Q: What is the target, and where does the antibody Fv sit on it?
Target: MTISIDRSQWCRRSQRTTGHYDEDATEYEGIRCKCRLCTRSFVFTAEEQKNAYEVEKRFVWYLPKHCKECASHRESIEEPTKASRQEEGVSLNPVSC
Starting Fv: VH: EVQLVESGGVLVKPGGSLKLSCAASGFTFSSDIMSWVRQTPEKRLEWVATITSKGKNTYYTDDVKGRFTVSRDNARNNLFLQMSHLRSEDTGIYYCSRSKQHFPLIFWGRGTTLTVSS VL: DIQMTQSPTSLSVSVGETVTITCRISENKDTPVAWYQQKEGKSPQLLVYANFMLADGVPSRFSGSGSGTQYSLKINSLQSEDFGNYYCQHFGSRIWTFGGGTKVEIK

A: It is a zinc-ribbon domain-containing protein from Betaproteobacteria, possibly just one domain of it. The site spans an acidic loop around D22, E23 and D24, a strand from I31 to K34, and a loop carrying hydrophobic W61 and L63. Numbering is sequential along each chain; H: and L: mark heavy and light chain residues, and target residues have no prefix. All structures and outcomes here are computational predictions, presumably reasonable guesses but not measured results.

Q: What does H:I33M/H:K56R do?

A: It ranks better than the start and is carried forward. In CDR-H1, the longer H:M33 keeps the packing on D22 and also reaches H20. In CDR-H2, H:R56 adds a salt bridge to acidic D24. Either could outweigh the hydrogen bonds lost from H:N57 to D24 and H:H102 to H20.

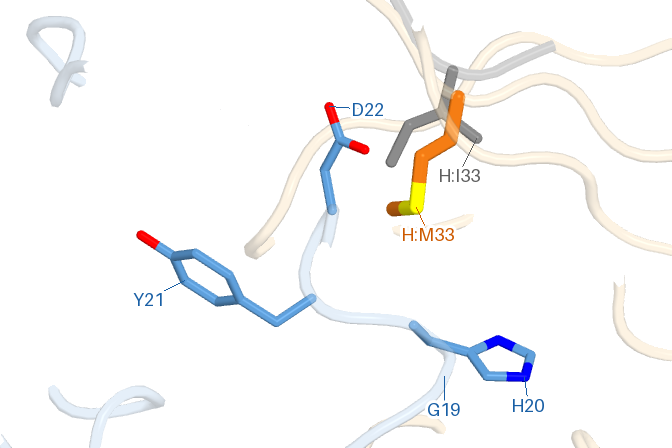
H:I33M beside target G19, H20, Y21 and D22, with the old side chain gray, the new one orange and target residues blue. The close-ups each come from a single predicted structure, whose polar contacts are dashed; some don't hold up in repeat predictions, and the text doesn't count them.

Q: And H:T50N/L:L54E?

A: It ranks level with the best design so far and is set aside. In CDR-H2, H:N50 only grazes the target, as threonine did. In CDR-L2, L:E54 gives up leucine's packing on K34 and forms no salt bridge, despite the opposite charges.

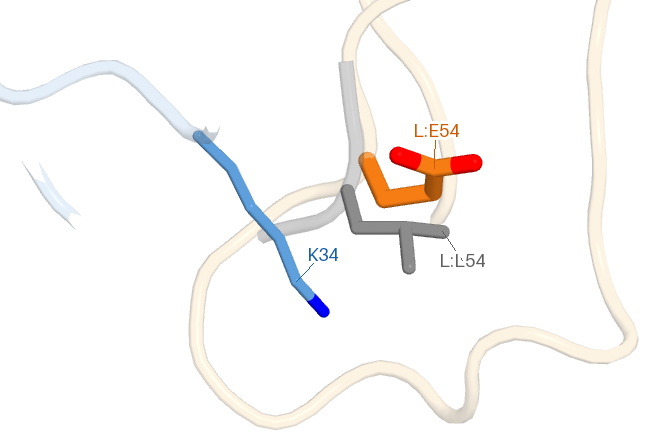
L:L54E near target K34.

Q: How about H:G55L/H:Q101E/L:D56Y/L:S93G?

A: This comes out far behind in the prediction and is dropped. Previously, H:G55 hydrogen-bonded to D24, H:Q101 in CDR-H3 packed on Y21 and D22, L:D56 paired with R32, and L:S93 hydrogen-bonded to H20. The variant cannot be placed reliably, so its contacts are unknown. Glutamate beside D22 might be repelled, and tyrosine cannot make a salt bridge, but neither edit is tested alone.

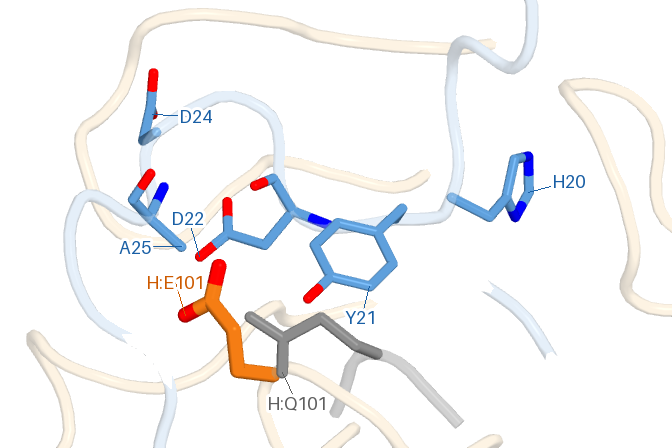
H:Q101E laid onto the earlier design's pose, near target Y21, D22 and D24.

Q: What about H:G55N/H:Q101H?

A: The pair is predicted to be harmless but no improvement, and is not kept. H:N55 retains the backbone hydrogen bond to D24, so glycine seems dispensable in this CDR-H2 position. H:H101 lies against Y21 and D22, as glutamine did.

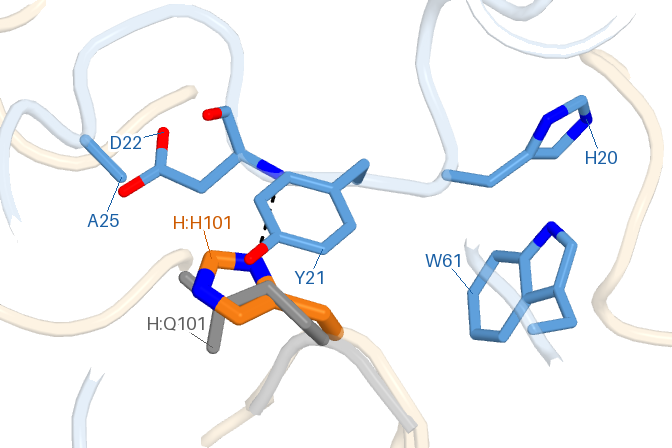
H:Q101H beside target H20, Y21 and D22.

Q: What happens with L:A50T/L:L54H, in CDR-L2?

A: The ranking hardly moves, so neither stays. Alanine only brushed L63, whereas the larger L:T50 packs on W61 and L63. But L:H54 loosens the contact with K34, and L:Y49 loses its hydrogen bond to the R32 backbone. Gains and losses may cancel.

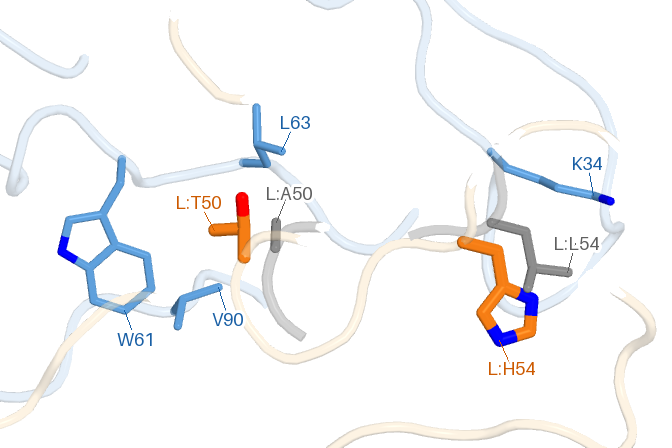
L:A50T and L:L54H with target K34, W61 and L63.

Q: And H:R56K/H:Q101N?

A: It ranks about the same and is set aside. Restoring lysine removes the D24 salt bridge but preserves the packing and backbone hydrogen bond. The shorter H:N101 stays on Y21 and trades packing on D22 for a hydrogen bond to its backbone. Either that compensates or the salt bridge matters little.

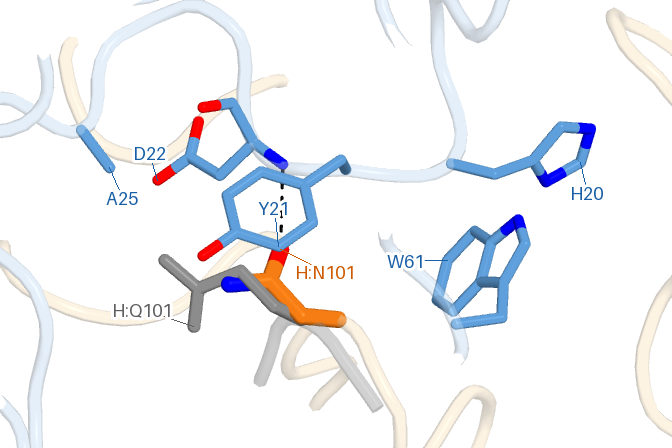
H:Q101N beside target Y21, D22 and A25.

Q: What does L:K29D/L:Y49F/L:F91Y/L:S93T do?

A: It is predicted to stabilize the complex, and all four edits are kept. In CDR-L1, lysine had no lasting contact, while L:D29 forms a salt bridge with R13. Framework L:F49 lacks the hydroxyl that bonded to the R32 backbone but still packs on L63. In CDR-L3, L:Y91 stays on W61, and L:T93 loses serine's backbone hydrogen bond to H20. The charge reversal is a plausible contributor, though nothing isolates it.

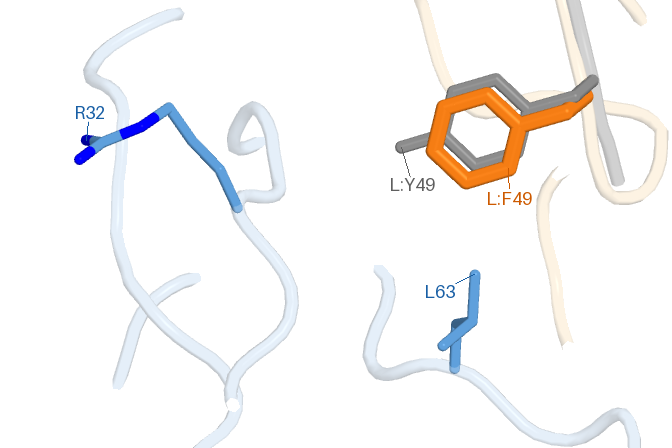
L:Y49F with target R32 and L63.

Q: How does H:I106L/L:R94Y fare?

A: The predicted effect is neutral, and the pair is left out. H:106, in CDR-H3, has no steady target contact with either side chain. In CDR-L3, L:Y94 keeps arginine's backbone hydrogen bond to H20 and adds packing on G19, without evident benefit.

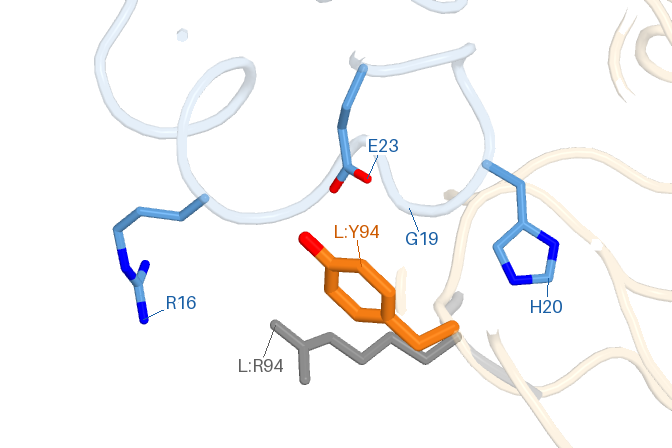
L:R94Y near target G19, H20 and E23.

Q: And H:S53N/H:Y59L/L:L54K/L:T93L?

A: It ranks worse and is discarded. In CDR-H2, H:N53 keeps serine's hydrogen bonds to D22 and adds packing, but H:L59 cannot replace tyrosine's hydrogen bond to E23. L:K54 loosens the packing on like-charged K34, and H:R56 loses its salt bridge. These losses may outweigh the new contacts of L:L93 with T17 and H20.

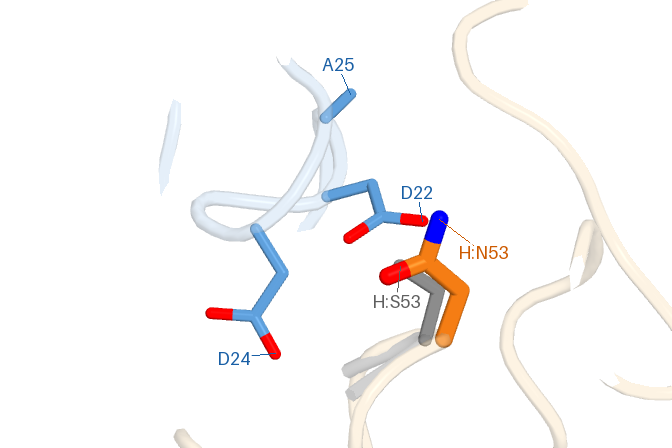
H:S53N beside target D22, D24 and A25.

Q: What about H:R56F/H:F103I?

A: This comes out ahead in the prediction and becomes the best design so far. H:F56 forfeits the salt bridge but keeps the packing and backbone hydrogen bond to D24, suggesting that charge is unnecessary here. In CDR-H3, the smaller H:I103 only skims I31, where phenylalanine packed. The edited residues' contacts don't explain the gain, though H:N57 regains its hydrogen bond to D24 and L:D56 its salt bridge with R32.

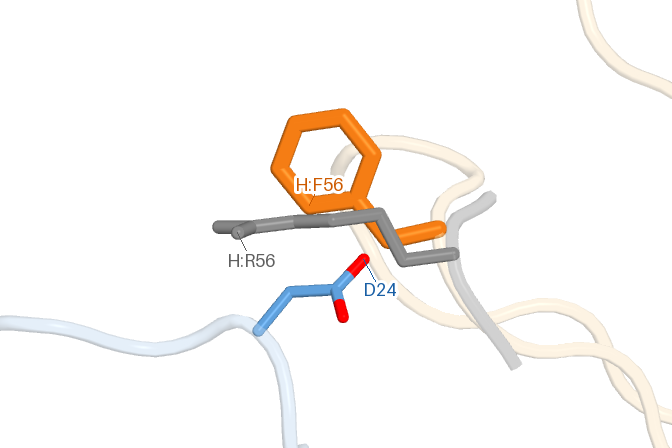
H:R56F beside target D24.

Q: How about L:D29V/L:T31D/L:F52L/L:G92D?

A: The set is predicted to be harmful and is dropped. In CDR-L1, L:V29 and L:D31 lose what were by now faint contacts with R13 and W61. L:L52 packs on R36 and K65, as phenylalanine did. In CDR-L3, L:D92 presses on W61, which glycine only grazed. A carboxylate against that hydrophobic ring could be costly, but the cause is uncertain.

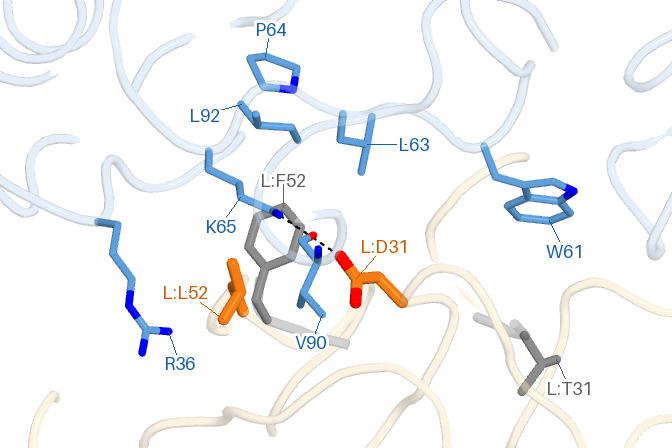
L:F52L and L:T31D with target R36, W61 and K65.

Q: And H:F56Q/L:P32I/L:A50H/L:F52G?

A: It is predicted to destabilize the complex, so none is kept. H:Q56 preserves the D24 contacts, and L:I32 in CDR-L1 packs on W61 like proline. The bulkier L:H50 gains a hydrogen bond to the W61 backbone and packing on L63 and L92. L:G52 gives up the packing on R36 and K65. That loss, or losing proline's rigidity, might contribute.

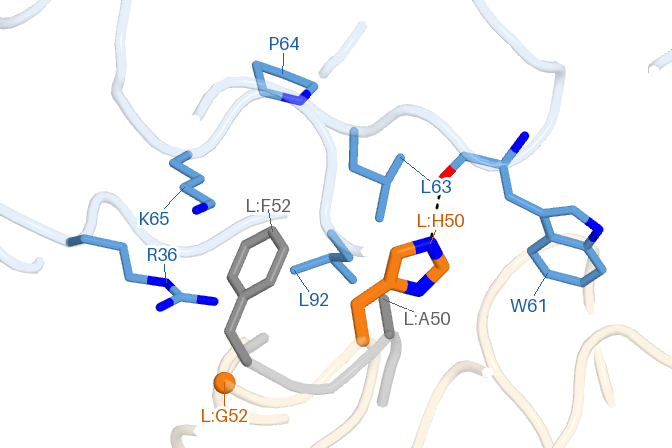
L:A50H and L:F52G with target R36, W61, L63 and K65.

Q: What does H:N57T/L:A50G do?

A: It ranks roughly even and is not adopted. In CDR-H2, H:T57 hydrogen-bonds to E23 where asparagine bonded to D24, swapping one acidic partner for another. L:G50, like alanine, makes only slight contact with L63.

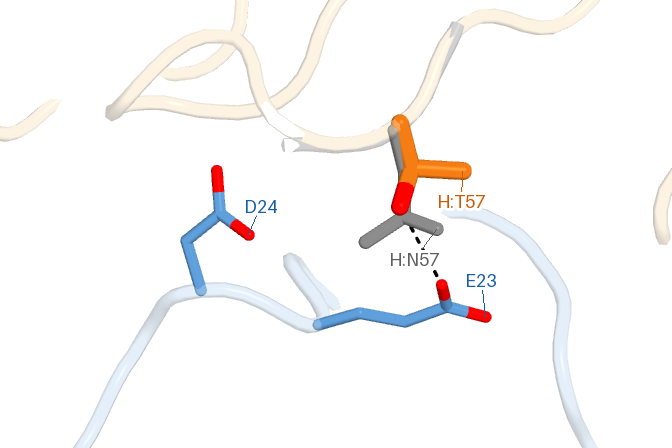
H:N57T beside target E23 and D24.

Q: And L:D29N/L:F52S?

A: The prediction finds it harmless, with no gain, so it is set aside. L:N29 loses the faint R13 contact, and the small L:S52 no longer reaches R36 or K65. Neither contact seems essential, although new ones from H:S31 to E29 and L:D56 to R32 may compensate. Lost packing at L:52 therefore may not explain the setback with L:F52G.

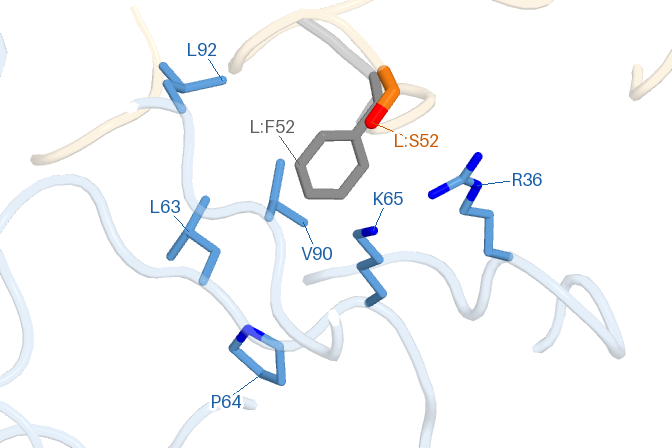
L:F52S near target R36, L63 and K65.

Q: What about H:Q101N/L:M53Q?

A: The ranking is essentially unchanged, and neither is kept. H:N101 again trades packing on D22 for a hydrogen bond to its backbone. In CDR-L2, methionine packed on C33, K34 and L63; polar L:Q53 keeps C33 and hydrogen-bonds to the backbones of K34 and P64, apparently an even exchange.

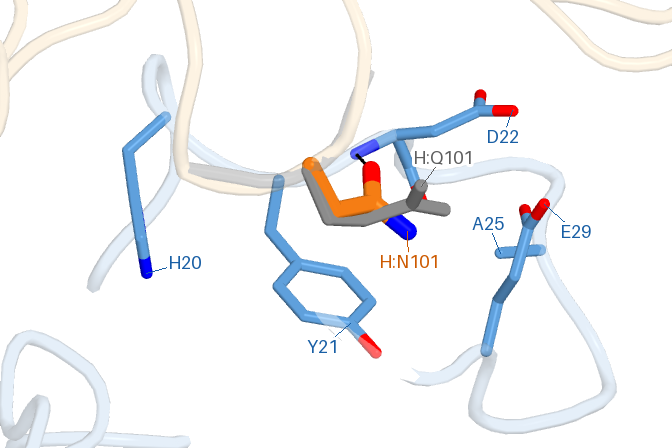
H:Q101N near target Y21, D22 and E29.

Q: Which design is best overall?

A: The one carrying H:I33M/H:K56F/H:F103I/L:K29D/L:Y49F/L:F91Y/L:S93T. It ranks far better than the start, and its interface is predicted with confidence.
Final Fv: VH: EVQLVESGGVLVKPGGSLKLSCAASGFTFSSDMMSWVRQTPEKRLEWVATITSKGFNTYYTDDVKGRFTVSRDNARNNLFLQMSHLRSEDTGIYYCSRSKQHIPLIFWGRGTTLTVSS VL: DIQMTQSPTSLSVSVGETVTITCRISENDDTPVAWYQQKEGKSPQLLVFANFMLADGVPSRFSGSGSGTQYSLKINSLQSEDFGNYYCQHYGTRIWTFGGGTKVEIK

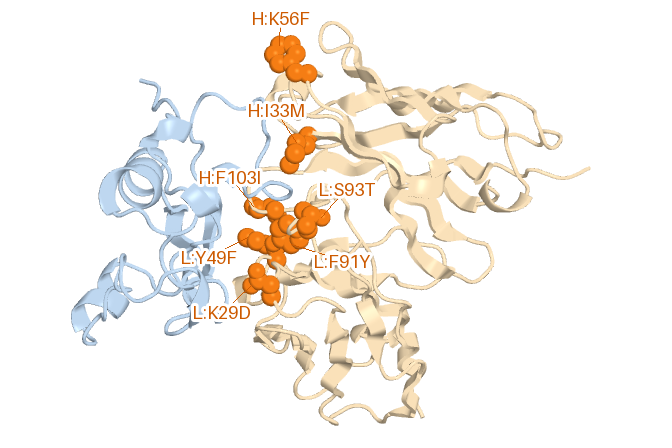
The whole final complex, with the target pale blue, the binder pale orange and side chains that differ from the start as orange spheres.

Q: What does this target want from a binder?

A: The predictions favor hydrogen bonds around the acidic loop. CDR-H2 holds D22 and D24 through backbone groups and polar H:T52, H:S53 and H:N57, while the H:Y59 hydroxyl reaches E23. H:56 needs no positive charge, and phenylalanine serves well. H:M33 and a neutral polar residue at H:101 cover Y21 and D22.

The hydrophobic patch favors rings and nonpolar packing: H:H102 against I31, W61 and L63, L:P32 on W61, and L:F49 on L63. Nearby, L:L54 packs on K34. Salt bridges join H:K100 to E29, L:D56 to R32 and L:R94 to E23, whereas L:29 and L:52 appear more tolerant.

The predictions argue against acidic side chains facing D22 or W61, and against removing the partners of E23 or R32. Each warning comes from several edits made together, so each remains an inference.